# Mutating a nanobody against a bacterial sigma factor

Target, a gammaproteobacterial sigma factor or one domain of it: MVLELLEDIARLLEGLKPEVRKVFLMVQCDWLTYKLITKQMGISLRSVERYVAEALYYCSVLRYGANE

Starting binder, a 126-residue nanobody (VHH): DVQLVESGGGLVQAGGSLRVSCAASGRTSSLLASGWFRQAPGKEREFVAAINLIGGNTYYADSVKGRFTISRDSAKNTVYLQMNSLKPEDTAVYYCAAAIFLSRDYASQPSQYDYWGQGTQVTVSS

Predicted structure:
């Protein structure tokens, strides 16, 4: 359900560094392109990619570990 | 697991409208995005539209922008594709897809979607 997803996102947000959390929200919740994120945050594309990968890894630990 | 079932396909004259639906069931709370693809005979599957199930943002292929609208009804776990001003080249099997994670940059790539429906035929006569 949507409410359960929002609770999972809230838990994920508390576990991420501020920069990683902000990039994740921009990518997944606002659906901004990577190029726009680099412009708005003043960071490199490599940093955006790295932050997304970090958020996805952390999310997989929380979700896939719990799905067992 | 997640199951996707499309409905609403059919035959319509050029210039007409049709709405197709994608009902999701199972562990749908893990899904963050959904989209529509289509495949015409002898062609590769092509992206049509996608929607972010959290924020409601949408993304469309250029060939359908302004004519098609993707939307959702979260209470029914259903995603819709409203197709207006239909053309014969819109004739295809329309597939619903859903993803656990989807970025805007990769929303047009079929490999990014984790679940697929069986497809529903849309035929536009001239």
């Amino acid at each position: 359900m949507v409410l359960e997803l929002l609770e999972d996102i809230a838990r994920l947000l508390e576990g991420l560094k501020p920069e990683v959390r902000k990039v994740f929200l921009m990518v997944q919740c606002d659906w901004l392109t990577y190029k726009l994120i680099t412009k708005q945050m003043g960071i490199s594309l490599r940093s955006v990619e790295r932050y997304v990968a970090e958020a996805l890894y952390y999310c997989s630990v929380l979700r896939y570990g719990a799905n067992e | 697991d997640v199951q996707l079932v499309e409905s609403g396909g059919g035959l319509v004259q050029a210039g007409g409208s049709l709405r197709v639906s994608c009902a999701a069931s199972g562990r749908t709370s893990s899904l963050l995005a959904s989209g529509w693809f289509r495949q015409a005979p002898g062609k590769e599957r092509e992206f049509v539209a996608a929607i972010n199930l959290i924020g409601g943002n949408t993304y469309y292929a250029d060939s359908v922008k302004g004519r098609f609208t993707i939307s959702r009804d979260s209470a029914k776990n259903t995603v819709y594709l409203q197709m207006n001003s239909l053309k014969p080249e819109d004739t295809a099997v329309y597939y619903c897809a859903a993803a656990i994670f989807l970025s805007r940059d990769y929303a047009s790539q079929p490999s990014q979607y984790d679940y697929w429906g069986q497809g529903t035929q849309v035929t536009v006569s001239s």

The site combines a mostly hydrophobic helical surface, including target L5, F24, Q28, C29, Y34 and L56, with a loop carrying W31 and a C-terminal tail. Initially, the binder's CDR1 touches L5 and Q28, CDR2 lies against C29 and W31, and CDR3 stretches from F24 and L56 to Y34.

All structures and outcomes here come from a model's predictions, and none has been measured in a laboratory. Residues are numbered sequentially along each chain, without an antibody numbering scheme. Mutations are always in the binder, and each candidate is built from and compared with the template, the best design so far.

## Around the target's W31 and Q28

Problem: What follows from S30R in CDR1 together with A50P in CDR2?

Solution: The pair is predicted to improve binding. Binder S30 had no steady contact, whereas the long, polar R30 reaches target N67 and hydrogen-bonds to it. Binder P50 rests against target W31, as alanine did. The new reach is a plausible cause, though neither mutation is tested alone. This candidate becomes the template.

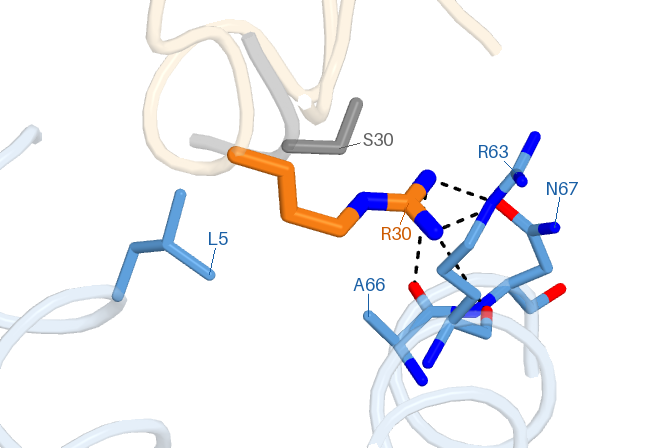
S30R is shown near target L5, R63, A66 and N67, with the old side chain gray, the new one orange and target residues blue. Dashes in these pictures mark polar contacts in a single prediction; the text goes by what most predictions agree on, which may be fewer bonds.

Problem: How does a candidate with S29D, I54N and L102Y fare?

Solution: Predicted binding is far weaker, and the model finds no reliable pose. In the template, binder S29 only grazes the target, I54 meets target L6 and C29, and L102 lies on target W31 while its backbone hydrogen-bonds to Q28 and W31. Tyrosine may crowd that arrangement, but without a pose this is conjecture.

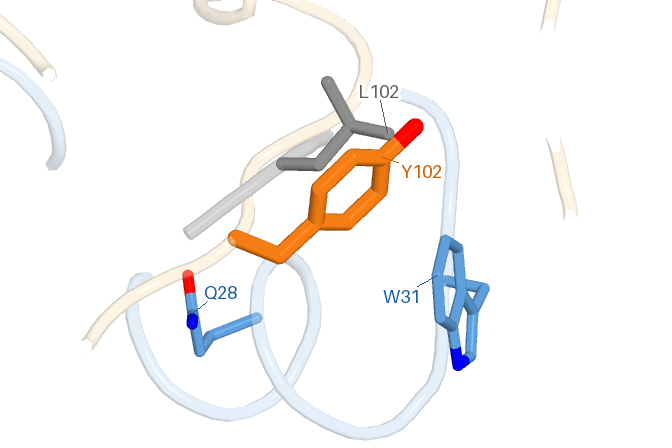
L102Y is shown beside target Q28 and W31.

Problem: What happens when I54L accompanies L102A?

Solution: Computed binding goes down. Binder residue 54 trades target L6 and C29 for L5, I9 and Q28. Binder A102 keeps the backbone hydrogen bond to target W31 but loses the one to Q28, along with the packing on W31. A methyl group is probably too small to cover the indole ring.

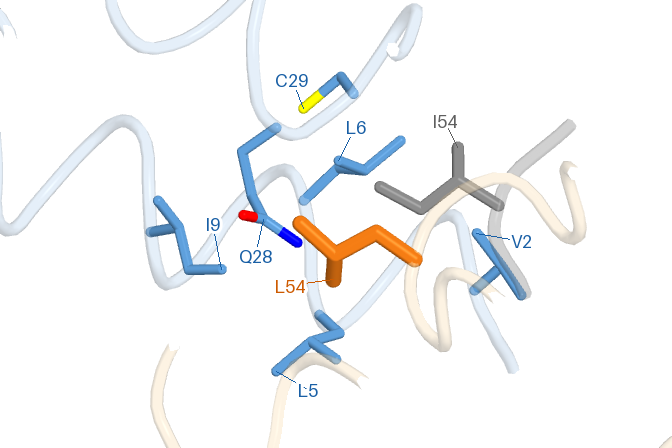
I54L is shown among target L5, L6, I9, Q28 and C29.

## The pocket by the target's F24 and L56

Problem: What is the effect of I54K, N57D and F101W?

Solution: Predicted binding is stronger. Like phenylalanine, binder W101 contacts target F24, Q28, L56 and C59, but it gives up R63 and adds L12 and Y64, suggesting that the larger ring fills the pocket better. Binder K54 adds target V2 to L6 and C29, presumably through its hydrocarbon stem, and D57 stays on target W31. Binder I100 gains target Y64 and G65, and R30 also gains G65. The three mutations share the credit and enter the template.

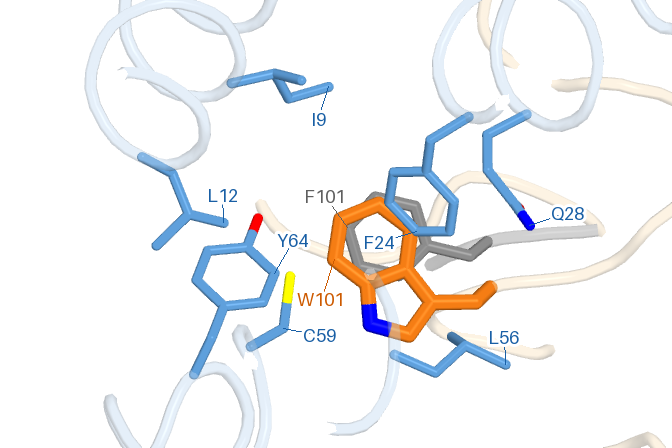
F101W is shown with target L12, F24, Q28, L56, C59 and Y64.

Problem: Suppose K54I and D57N are combined with W101L. How does binding respond?

Solution: Computed binding drops sharply. Binder L101 retains the pocket's core contacts but misses target L12 and Y64. Binder I54 loses target V2, while N57 still touches W31. Binder R30 leaves target Y64 and G65 and sits near target R63, a like charge. The smaller side chain at 101 may leave the tail unsupported.

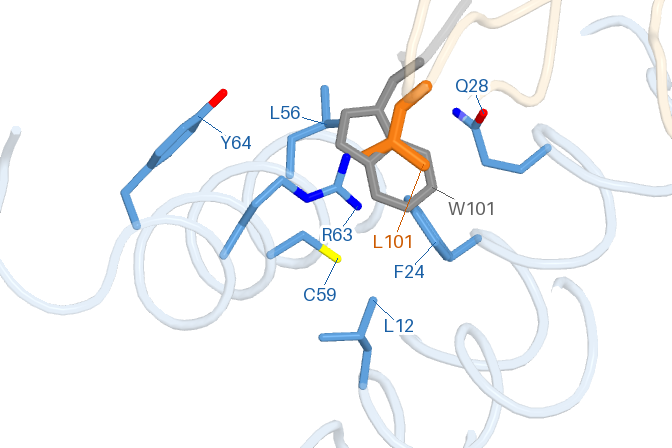
W101L is shown with target L12, F24, L56 and Y64.

Problem: What do P50A and W101F do?

Solution: They are predicted to impair binding severely. Binder A50 only brushes target W31, where the proline ring packed. Binder F101 misses target L12 and Y64, and R30 again approaches target R63. An aromatic ring alone may not suffice at 101, although P50A could also contribute.

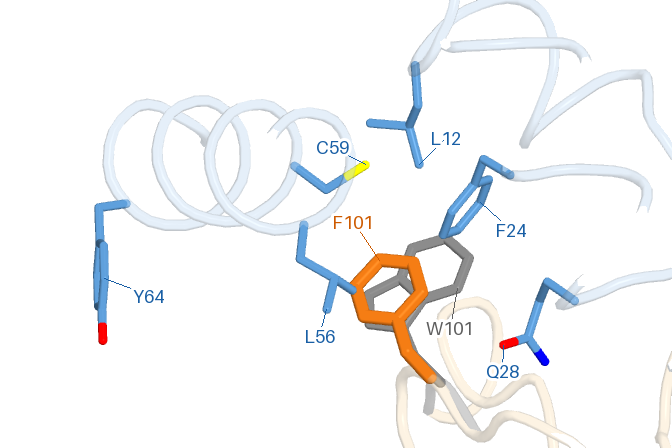
W101F is shown near target L12, F24, C59 and Y64.

Problem: How do K54I, W101F and Y106D compare with the template?

Solution: Predicted binding is much weaker. Binder F101 loses target L12, C59 and Y64, and I54 trades target V2 and L6 for Q28. Binder Y106 lay against target Y34, whereas the short, charged D106 makes no lasting contact. Several losses coincide, so the blame cannot be divided.

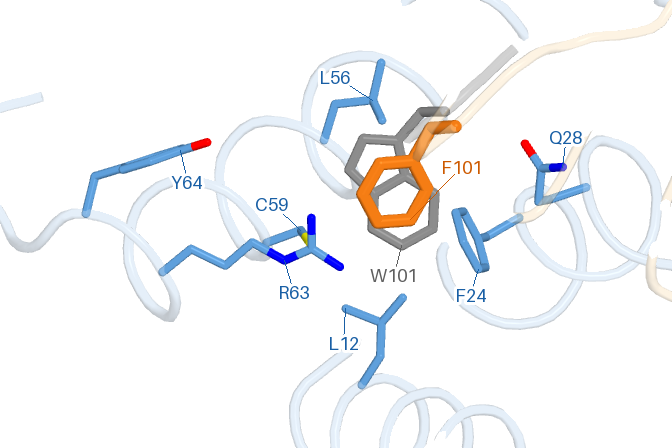
W101F is shown among target F24, Q28, L56 and Y64.

## The target's Y34 and C-terminal tail

Problem: What comes of S29T with S103E?

Solution: Computed binding falls steeply. Binder T29, like serine, only skims the target. Binder E103 keeps serine's contact with target Y34, hydrogen-bonds to it and also touches V27. However, the pose shifts, and binder R30 and I100 lose target Y64. Glutamate may need more room than this position offers.

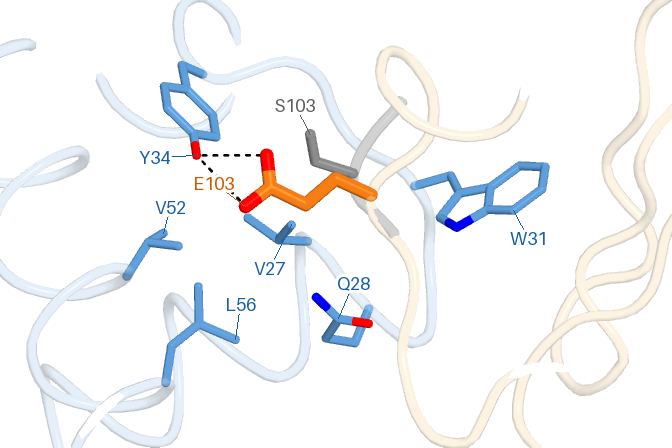
S103E is shown beside target V27, Q28, W31 and Y34.

Problem: Do G55S and I100T change the prediction?

Solution: Computed binding is essentially unchanged, and the template stays. Binder S55 adds only a faint touch on target C29. Binder T100 preserves isoleucine's contacts with target Y64 and G65, perhaps because both residues branch at the beta carbon.

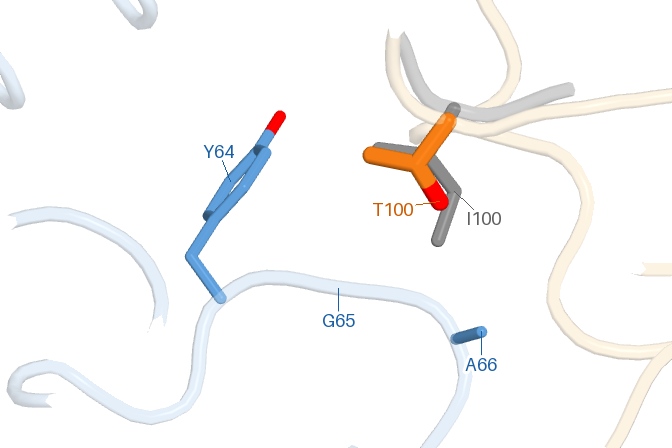
I100T is shown against target Y64, G65 and A66.

Problem: What results from S29D, R30S and I100L?

Solution: These mutations are predicted to impair binding greatly. Binder D29 remains marginal, but S30 and L100 both lose target Y64 and G65, and binder W101 loses Y64 too. Serine probably lacks the reach to hold the tail, and leucine may have an unsuitable shape.

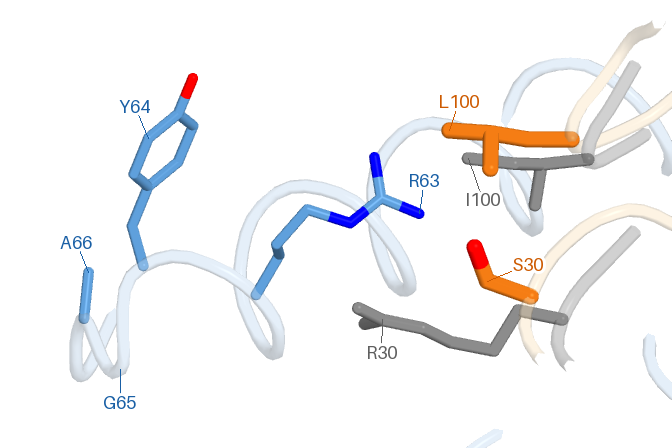
R30S and I100L are shown near target R63, Y64, G65 and A66.

Problem: Where do S29F, S103A and D105L leave the binder?

Solution: Predicted binding is far weaker, with no dependable pose. In the template, binder S29 is peripheral, S103 touches target Y34, and D105 packs on target T33 and Y34 while hydrogen-bonding to the Y34 backbone. A leucine side chain cannot accept a hydrogen bond, which is one possible cause.

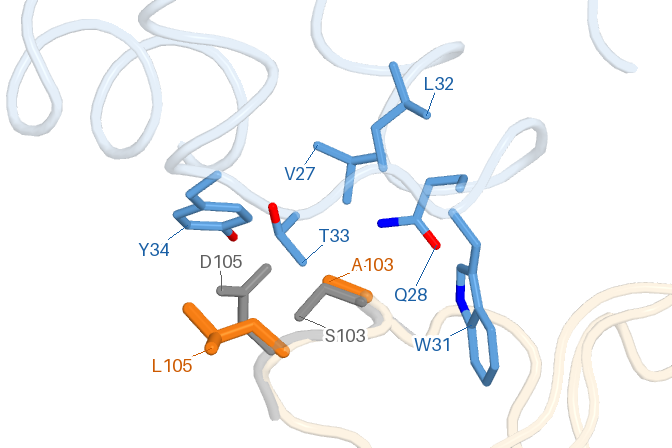
D105L and S103A are overlaid on the template's pose near target W31, T33 and Y34.

## From the target's helices to its loops

Problem: What about R27W, P50F and K54R?

Solution: Computed binding goes down markedly, and the model cannot place the binder with confidence. The mutations replace binder R27, which hydrogen-bonds to the backbone of target A66, P50 on target W31, and K54 on target V2, L6 and C29. Crowding is possible, but no contacts are available to confirm it.

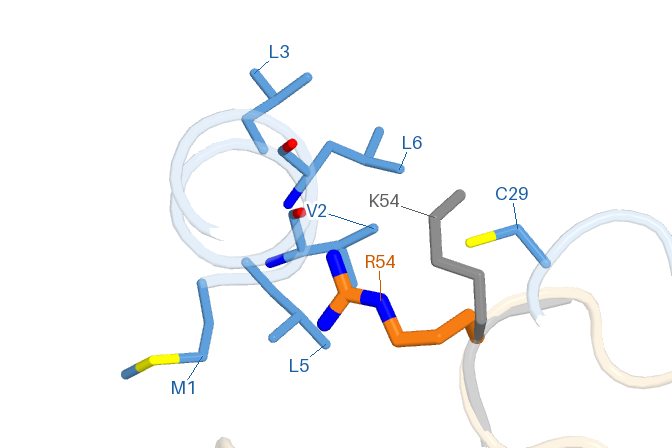
K54R is overlaid on the template's pose near target V2, L6 and C29.

Problem: How does the combination R30S, D57N and W101F perform?

Solution: It is predicted to impair binding heavily. Binder N57 still meets target W31, but F101 loses target L12 and Y64, and S30 merely grazes target R63. Binder I100 also leaves the tail, suggesting that positions 30, 100 and 101 hold it together.

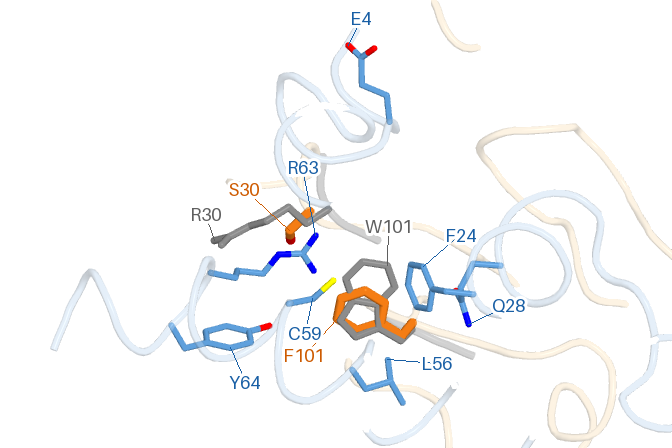
W101F and R30S are shown with target F24, L56, R63 and Y64.

Problem: What is expected from R30L, I51L and Y106E?

Solution: Predicted binding is much weaker. Binder L30 loses target Y64 and G65, E106 hardly reaches target Y34, and residue 51 remains marginal. Binder N52 also loses its hydrogen bond to the backbone of target Q28. Leucine may lack arginine's reach, and glutamate lacks tyrosine's flat packing surface.

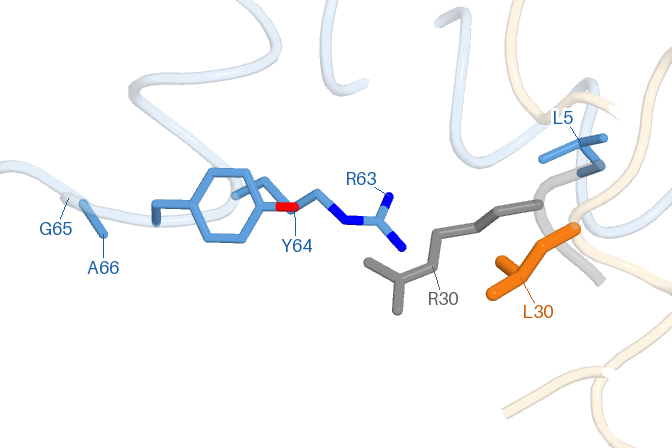
R30L is shown near target L5, R63, Y64 and G65.

Problem: What effect does R30Y have alongside L102E?

Solution: Computed binding declines steeply, and no credible pose emerges. Binder R30 had held the target's tail, and L102 had covered target W31. Placing a carboxylate where leucine packed could be costly, but the two mutations cannot be separated.

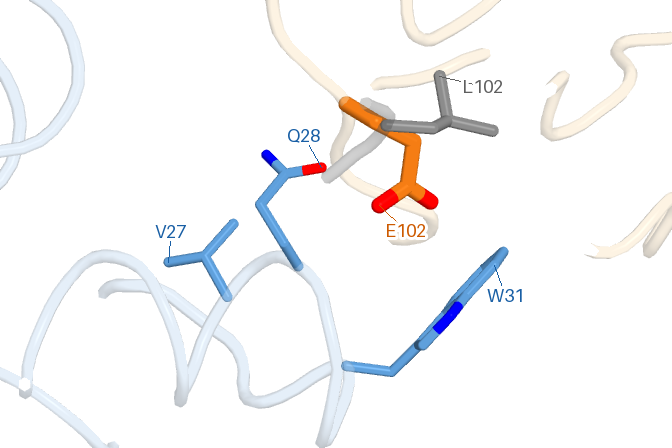
L102E is shown beside target V27, Q28 and W31.

Problem: How does binding respond to D57G and D105S?

Solution: The pair is predicted to impair binding badly, leaving the pose unresolved. Glycine removes the binder side chain that touched target W31. Serine may be too short to reproduce binder D105's hydrogen bond to the backbone of target Y34.

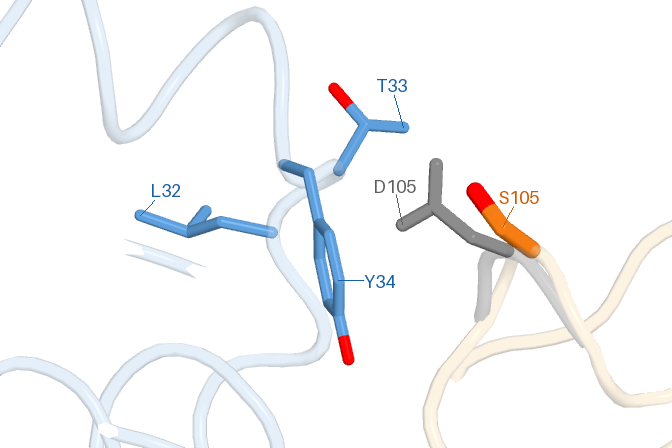
D105S is overlaid on the template's pose near target L32, T33 and Y34.

## What this target wants from a binder

The best design carries S30R, A50P, I54K, N57D and F101W. Its predicted binding is far stronger than the starting binder's, with moderate confidence in the modelled interface.

Final sequence: DVQLVESGGGLVQAGGSLRVSCAASGRTSRLLASGWFRQAPGKEREFVAPINLKGGDTYYADSVKGRFTISRDSAKNTVYLQMNSLKPEDTAVYYCAAAIWLSRDYASQPSQYDYWGQGTQVTVSS

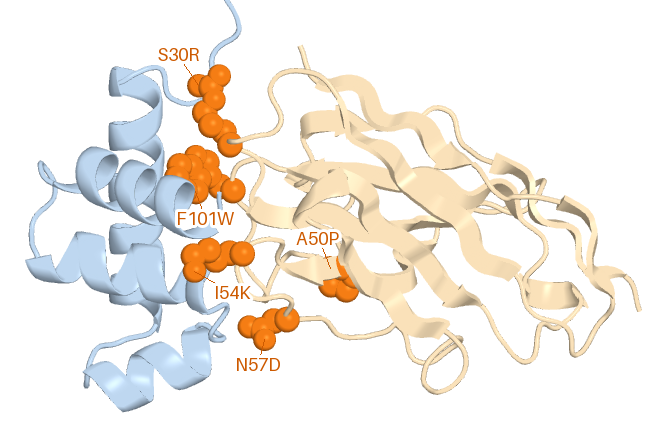
The whole final complex is shown with the target pale blue, the binder pale orange and side chains differing from the start as orange spheres.

Every candidate changes several residues, so preferences at single positions are inferences. The predictions favor tryptophan at binder 101, spanning the target pocket from L12 and F24 to Y64. Beside it, they favor a long arginine at binder 30 and a beta-branched isoleucine or threonine at 100 against the target's tail, with binder R27 bonding to the backbone of target A66.

Around target W31, they favor the binder's compact P50 and hydrophobic L102, supported by N52 and D57, while binder K54 reaches target V2, L6 and C29. At target Y34, they favor a small serine at binder 103, a hydrogen-bonding aspartate at 105 and an aromatic tyrosine at 106.

The predictions argue against smaller residues at binder 101, acidic residues at 102, 103 or 106, and replacing R30, L102 or D105. They also suggest that a new hydrogen bond is a poor trade if it shifts the pose and loosens the hold on the target's tail.